Side-chain requirements of a nanobody against a bacterial YjzC family protein

The nanobody covers a surface of the bacterial YjzC family protein that is built from both strands and loops. It takes in an extended stretch near the amino terminus, a hydrophobic patch, and a pair of arginines. Nothing here has been measured: all structures and outcomes are computed predictions.

Target sequence: MPVFQKEKTMASKPVFRPGQEAPRSGQWEQIGPRGGRTGNERTVTRGEPLPPTPRPGMGYILVDPTKHGGRSK

Starting nanobody: QVQLVESGGGSVQAGGSLRLSCAASGNISRINIVGWFRQAPGKEREGVAALDTILGDTYYADSVKGRFTVSLDNAKNTVYLQMNSLKPEDTALYYCAAVDNPDGEVSAKPSAYDYWGQGTQVTVSA

Computed backbone of the complex, before any changes:
């Protein structure tokens, strides 16, 4: 029976840029140009461009994904 | 279209290390799961490790946990498999595979993946 065991990673999350299409729906947090967490979250639907940021060099990380295809809690 | 190209295979003695690369190109913006698989002669293709490229979560088969590490260089669109403490039983043709799973569900089944590389051979001698 093929099974994977998830191993949580404490490393930094992949960073996405304003204007990229969001690859997953959910709460996306703006991060500073040097990687600092801002706590400012935007709700973005998969396929929508990640919104402009207030300052050049900022990006986004996904903090709270939204499920689409199955029953979820 | 998505193209995946594996590299980094080779021959090593038991206890040695290799790092495989999986370079992705094409329409990869929605690809969110990358898996590593292997197939030894006379055996079925089996899952080795996987990565959620959006959240950064990593997954491993029991047989490789603690020895293999998957990682991502997003700037290069490349997923790596670092293989340490290699054993003769790790000898196989290694494939990377990718899929867009909207819910981010990760599977060890080859049938869950839509795109496949051509494979890179890893041979571990006693």
């Amino acid at each position: 029976m093929p099974v994977f065991q998830k191993e949580k990673t404490m490393a930094s999350k992949p960073v996405f840029r304003p204007g990229q299409e969001a690859p997953r729906s959910g709460q996306w947090e703006q991060i500073g140009p040097r990687g600092g967490r801002t706590g400012n979250e935007r709700t973005v639907t998969r396929g929508e461009p990640l919104p402009p940021t207030p300052r050049p060099g900022m990006g986004y990380i996904l903090v709270d994904p939204t499920k689409h295809g199955g029953r979820s809690k | 279209q998505v193209q995946l190209v594996e590299s980094g295979g080779g021959s090593v003695q038991a206890g040695g290390s290799l790092r495989l690369s999986c370079a992705a190109s094409g329409n990869i913006s929605r690809i969110n799961i990358v898996g590593w698989f292997r197939q030894a002669p006379g055996k079925e293709r089996e899952g080795v490790a996987a990565l959620d490229t959006i959240l950064g979560d990593t997954y491993y088969a029991d047989s490789v946990k603690g020895r293999f590490t998957v990682s991502l260089d997003n700037a290069k669109n490349t997923v790596y498999l670092q293989m340490n403490s290699l054993k003769p039983e790790d000898t196989a043709l290694y494939y990377c595979a990718a899929v867009d799973n909207p819910d981010g569900e990760v599977s060890a089944k080859p049938s869950a993946y839509d795109y496949w590389g051509q494979g890179t051979q890893v041979t571990v001698s006693a």

Residues are numbered sequentially along each chain, without an antibody numbering scheme. At the start, binder Thr58 and Tyr60 pair through their backbones with target Glu7 and Gln5, while binder Asp52 and Asp100 form salt bridges with target Arg24 and Arg46. Each variant is made from, and compared with, the best design so far, called the baseline.

Methionine in place of Lys109, in CDR3, is predicted to strengthen binding and is kept. The lysine only grazes target Pro2 and the methionine makes no persistent contact, so the contacts do not explain the gain.

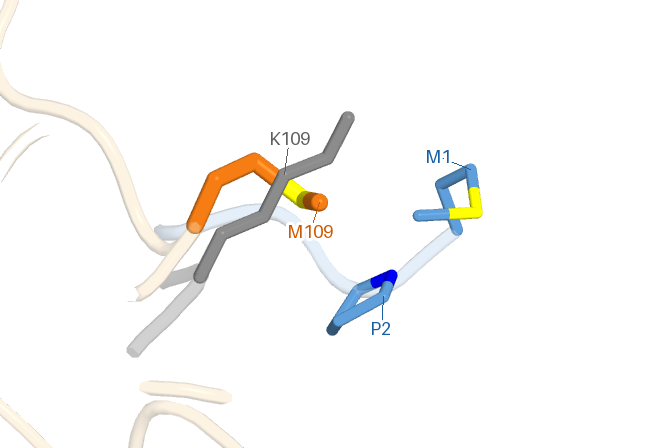
Methionine in place of Lys109 near target Met1 and Pro2, with the old side chain gray, the new one orange and target residues blue. Here and below, any dashes link polar atoms that lie close in one sampled model; the discussion ignores those that don't recur across predictions.

Tyrosine in place of Asn32, in CDR1, gives a poorer predicted binder. The asparagine lies just within reach of target Pro23, Arg24 and Arg46, whereas the variant cannot be placed reliably on the target. The ring may be too bulky for this space.

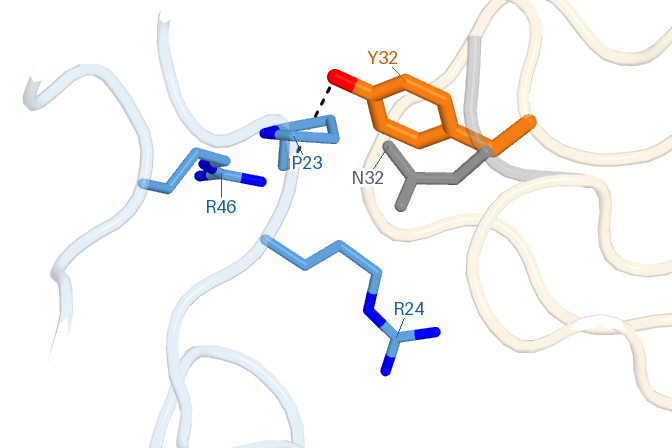
Tyrosine in place of Asn32, with target Pro23, Arg24 and Arg46.

Glutamate in place of Tyr59, in CDR2, is predicted to weaken binding greatly. The tyrosine rests against target Phe4 and Lys6, and with glutamate no dependable complex emerges. A carboxylate could in principle pair with the lysine, but it probably cannot replace the broad packing face of a ring.

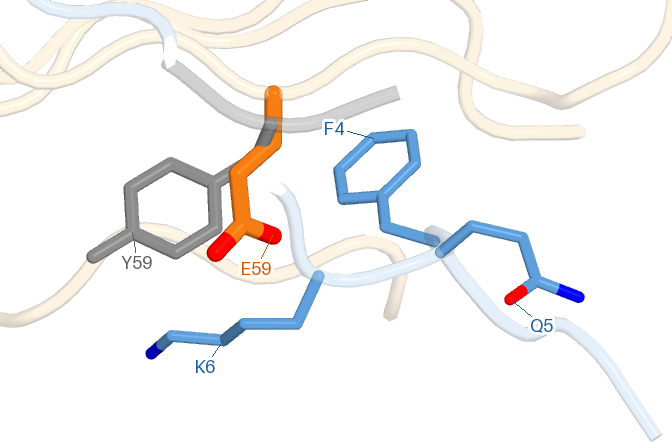
Glutamate in place of Tyr59, with target Phe4, Gln5 and Lys6.

With tyrosine in place of Asp100, in CDR3, the nanobody is a better predicted binder and becomes the baseline. The salt bridge to target Arg46 gives way to packing and a hydrogen bond with that residue, plus a hydrogen bond to the backbone of target Pro23. Elsewhere, binder Ser29, Asn74 and Pro102 gain contacts with target Glu21, Val15 and Arg24, respectively, while binder Asp52 loses its salt bridge and Ile54 leaves target Phe16. The benefit may come partly from this wider rearrangement.

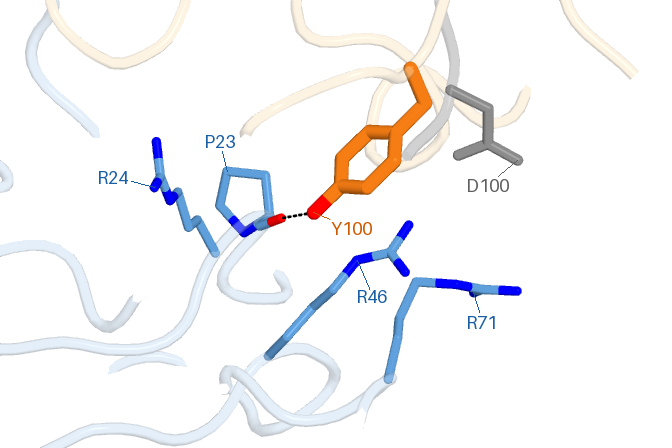
Tyrosine in place of Asp100, with target Pro23, Arg24, Arg46 and Arg71.

Isoleucine in place of Arg30 in CDR1, together with valine in place of Ile54 in CDR2, leaves predicted binding about the same, and neither is kept. Either residue at position 30 only brushes target Arg46. The valine retains packing against target Pro23 and Leu62 and adds Phe16, so the swaps may each be neutral or may cancel.

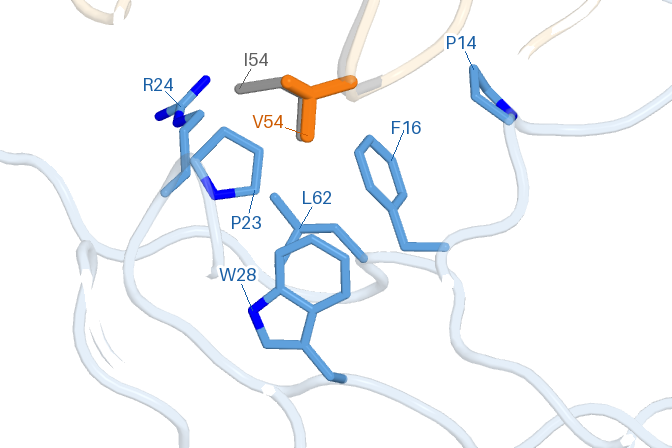
Valine in place of Ile54, with target Phe16, Pro23 and Leu62.

Tyrosine in place of Ser29, in CDR1, is predicted to weaken binding. The serine hydrogen-bonds to target Glu21 and, through its backbone, to Arg46, while touching Pro23. The tyrosine lies against Glu21 and Pro23 but makes neither bond, a loss that new contacts with the target's carboxy-terminal tail apparently do not repay.

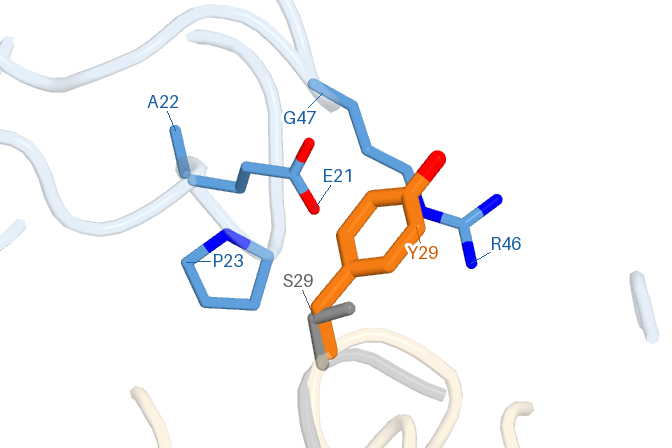
Tyrosine in place of Ser29, with target Glu21, Pro23 and Arg46.

Serine in place of Gly56, in CDR2, makes a far poorer predicted binder. The glycine sits at the fringe of target Thr9 and Pro14, and the variant has no well-defined position on the target. The loop may need a backbone shape that favors glycine, or may lack room for a side chain.

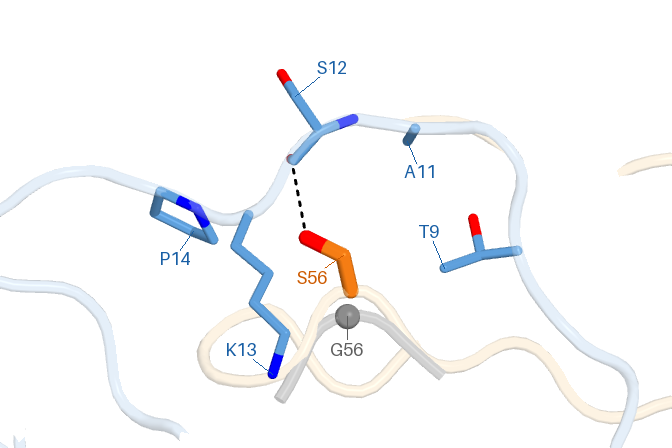
Serine in place of Gly56, with target Thr9, Lys13 and Pro14.

Arginine in place of Ser29 has little effect on predicted binding, so serine stays. The arginine trades the serine's hydrogen bonds for a salt bridge with target Glu21, and binder Asp114 gains another with target Arg71. The new charge pairs seem roughly to balance what is lost.

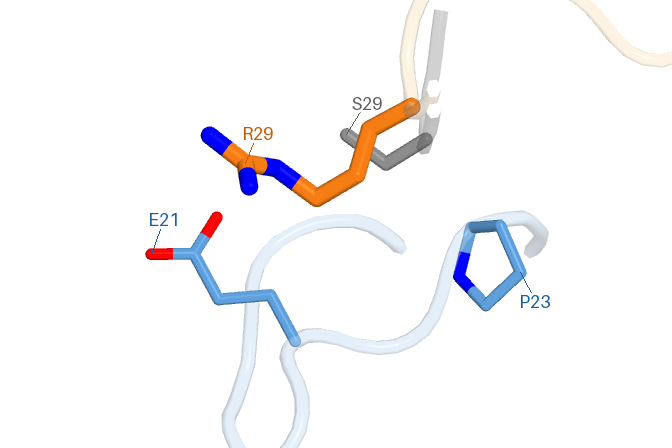
Arginine in place of Ser29, with target Glu21 and Pro23.

Threonine in place of Ile28 in CDR1, combined with valine in place of Ile54, is predicted to strengthen binding, and both enter the baseline. Position 28 has no lasting target contact before or after, while the valine again adds target Phe16 to Pro23 and Leu62. A shorter branched side chain may fit this hydrophobic patch better, but neither swap can be credited alone.

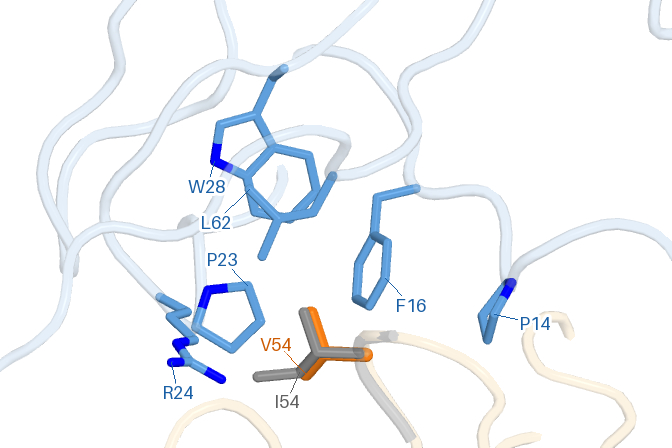
Valine in place of Ile54, with target Phe16, Pro23, Trp28 and Leu62.

Glutamine in place of Asn32 yields a poorer predicted binder. In this baseline the asparagine has no regular partner on the target. The longer glutamine just reaches target Arg24, and binder Val54 loses its packing against target Phe16, which may account for the decline.

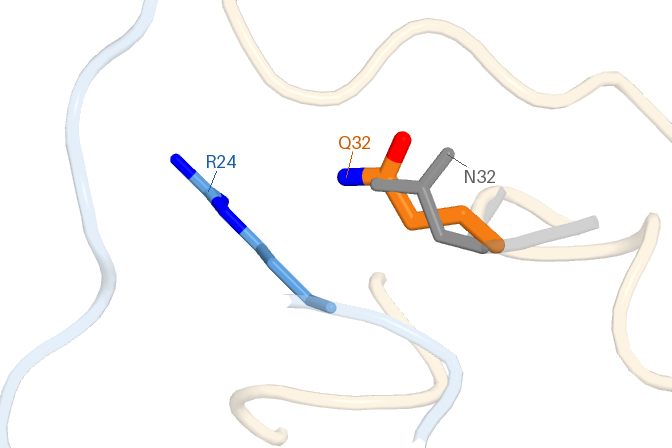
Glutamine in place of Asn32, with target Arg24.

A variant with glutamine in place of Asn32 and, in CDR3, lysine in place of Asp103 and alanine in place of Gly104 is a far poorer predicted binder. Of the replaced residues, only Asp103 engages the target consistently, through a salt bridge with Arg24. A lysine there could repel the arginine, but the complex is too uncertain to interpret and the swaps cannot be separated.

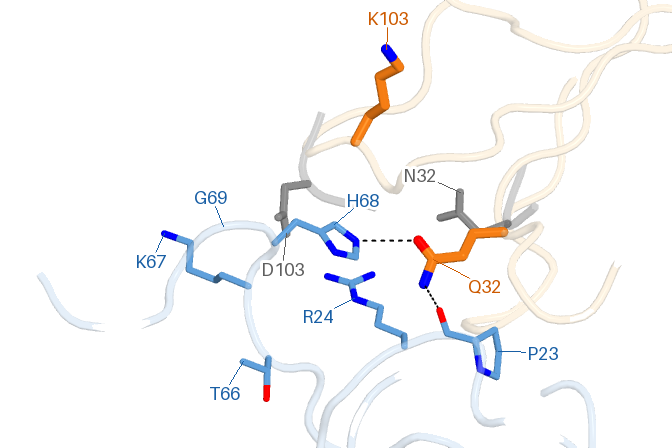
Lysine in place of Asp103 and glutamine in place of Asn32, with target Pro23, Arg24, Lys67 and His68.

Glutamine in place of Asn32 with alanine in place of Gly104 is predicted to weaken binding sharply, so a large loss does not require Lys103. The glutamine lies against target Arg24, and the alanine finds no steady partner. Binder Tyr100 loses its hold on target Pro23 and Arg46, while binder Pro102 comes against Arg46. Since glutamine alone costs less, the alanine appears to add to the damage, perhaps by reshaping CDR3 around the tyrosine.

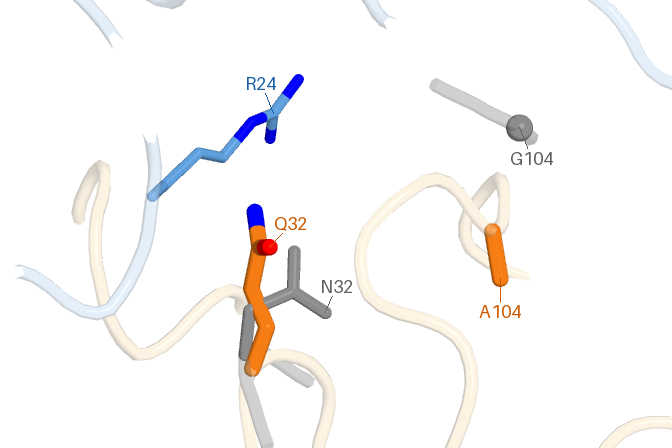
Glutamine in place of Asn32 and alanine in place of Gly104, with target Arg24.

Asparagine in place of Ser29, along with isoleucine in place of Leu55 in CDR2, gives a poorer predicted binder. The asparagine preserves the hydrogen bond to target Glu21. The leucine touches target Leu62 and Pro65, but the isoleucine reaches only Leu62. Reduced packing is a plausible cause, though either swap could be responsible.

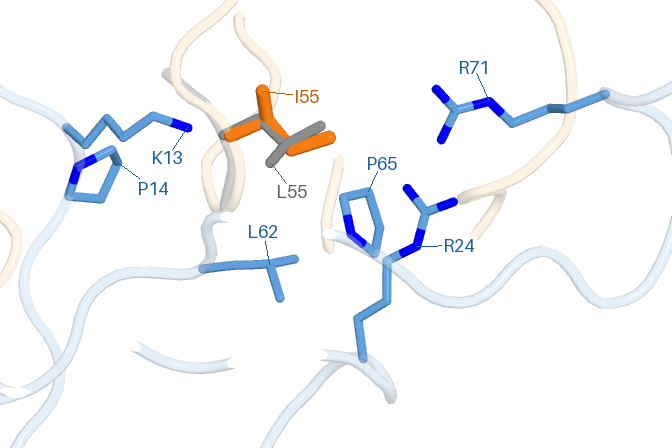
Isoleucine in place of Leu55, with target Pro14, Leu62 and Pro65.

Leucine in place of Val54 is predicted to weaken binding severely. The valine nestles among target Phe16, Pro23 and Leu62, whereas the leucine variant finds no convincing fit. Isoleucine is the same size as leucine and is tolerated, so the likely issue is shape: valine and isoleucine branch next to the backbone, and leucine one carbon farther out.

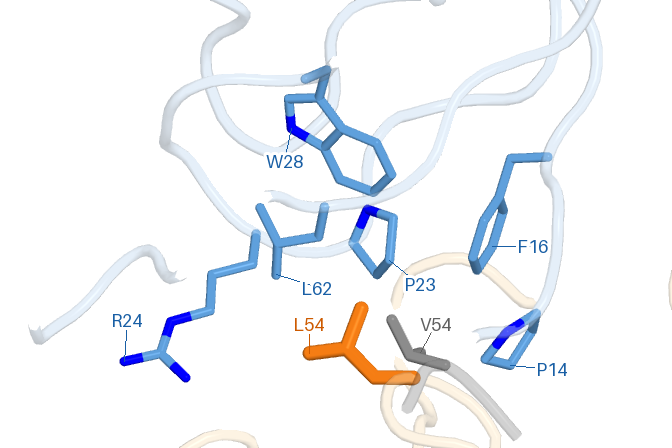
Leucine in place of Val54, with target Phe16, Pro23 and Leu62.

Isoleucine in place of Val54, aspartate in place of Tyr100 and lysine in place of Met109 restore three starting residues and make a poorer predicted binder. The isoleucine adds packing against target Arg24, the aspartate regains its salt bridge with Arg46, and the lysine lacks the contact that methionine now makes with target Pro2. Binder Asn32 gains hydrogen bonds to target Pro23 and Arg24, but binder Ser29, Leu72 and Asn74 lose contacts with target Glu21, Pro14 and Val15. These scattered losses may outweigh the gains.

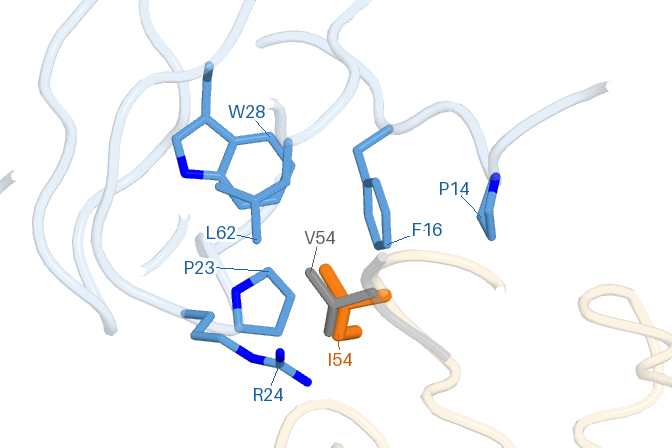
Isoleucine in place of Val54, with target Phe16, Pro23, Arg24 and Leu62.

With glutamine in place of Tyr59, predicted binding is much weaker. The tyrosine lies along target Phe4, Gln5 and Lys6, and without it the nanobody's placement is uncertain. Neutral glutamine fares as badly as glutamate, which points to loss of the ring more than to charge.

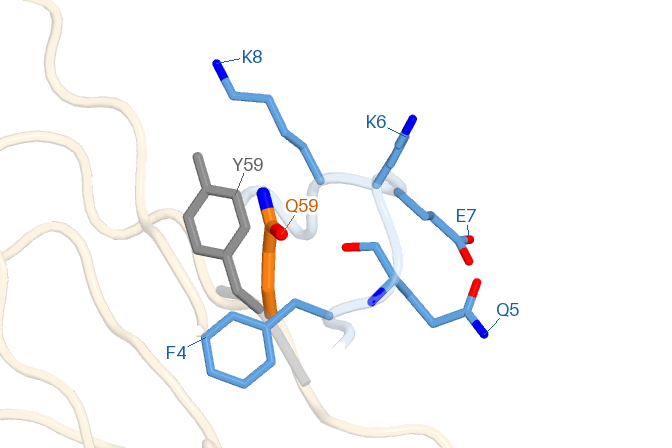
Glutamine in place of Tyr59, with target Phe4, Gln5 and Lys6.

Glutamine in place of Asn32, aspartate in place of Tyr100 and alanine in place of Gly104 are together predicted to strengthen binding, and all are kept. Gln32 now hydrogen-bonds to target Arg24 and to the Pro23 backbone, formerly a partner of the tyrosine. Asp100 bonds through its backbone to target Arg46, and Ala104 still has no stable contact. Binder Asp52 recovers its salt bridge with target Arg24, Val54 exchanges target Phe16 for Trp28, and Pro102 shifts from target Arg24 to Arg46. The same glutamine and alanine fare very badly alongside Tyr100, so position 100 decides their effect, possibly because glutamine and tyrosine compete for the space by Pro23.

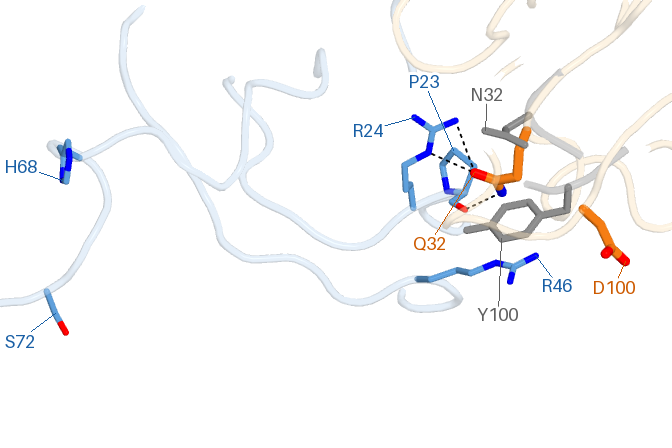
Aspartate in place of Tyr100 and glutamine in place of Asn32, with target Pro23, Arg24 and Arg46.

This variant is the best overall and a far better predicted binder than the starting nanobody, although confidence in its modelled interface is only moderate. It differs from the start by Thr28, Gln32, Val54, Ala104 and Met109.

Final nanobody: QVQLVESGGGSVQAGGSLRLSCAASGNTSRIQIVGWFRQAPGKEREGVAALDTVLGDTYYADSVKGRFTVSLDNAKNTVYLQMNSLKPEDTALYYCAAVDNPDAEVSAMPSAYDYWGQGTQVTVSA

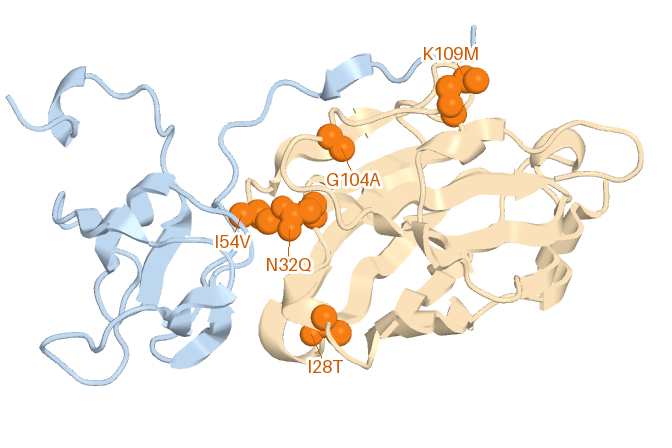
The whole final complex, with the target pale blue, the binder pale orange and the side chains that differ from the start as orange spheres.

Along the target's amino-terminal stretch, the predictions favor an aromatic ring at binder position 59, against target Phe4 and Lys6. It is supported by backbone pairing from binder Thr58 and Tyr60, a salt bridge from Asp57, and nonpolar contacts from Ala50, Val106, Ala108 and Met109. At the hydrophobic patch around target Pro23 and Leu62, they favor a compact side chain branched near the backbone at position 54, followed by Leu55 and Gly56. Position 29 suits a polar partner for target Glu21, with serine and arginine serving about equally.

Around target Pro23, Arg24 and Arg46, binder positions 32, 100 and 104 are best chosen together. The predictions favor Gln32 with Asp100 and Ala104, backed by Asp52, ahead of Asn32 with Tyr100 and Gly104. They argue against combining Gln32 with Tyr100, and against tyrosine at 29 or 32, leucine at 54, serine at 56, and glutamate or glutamine at 59.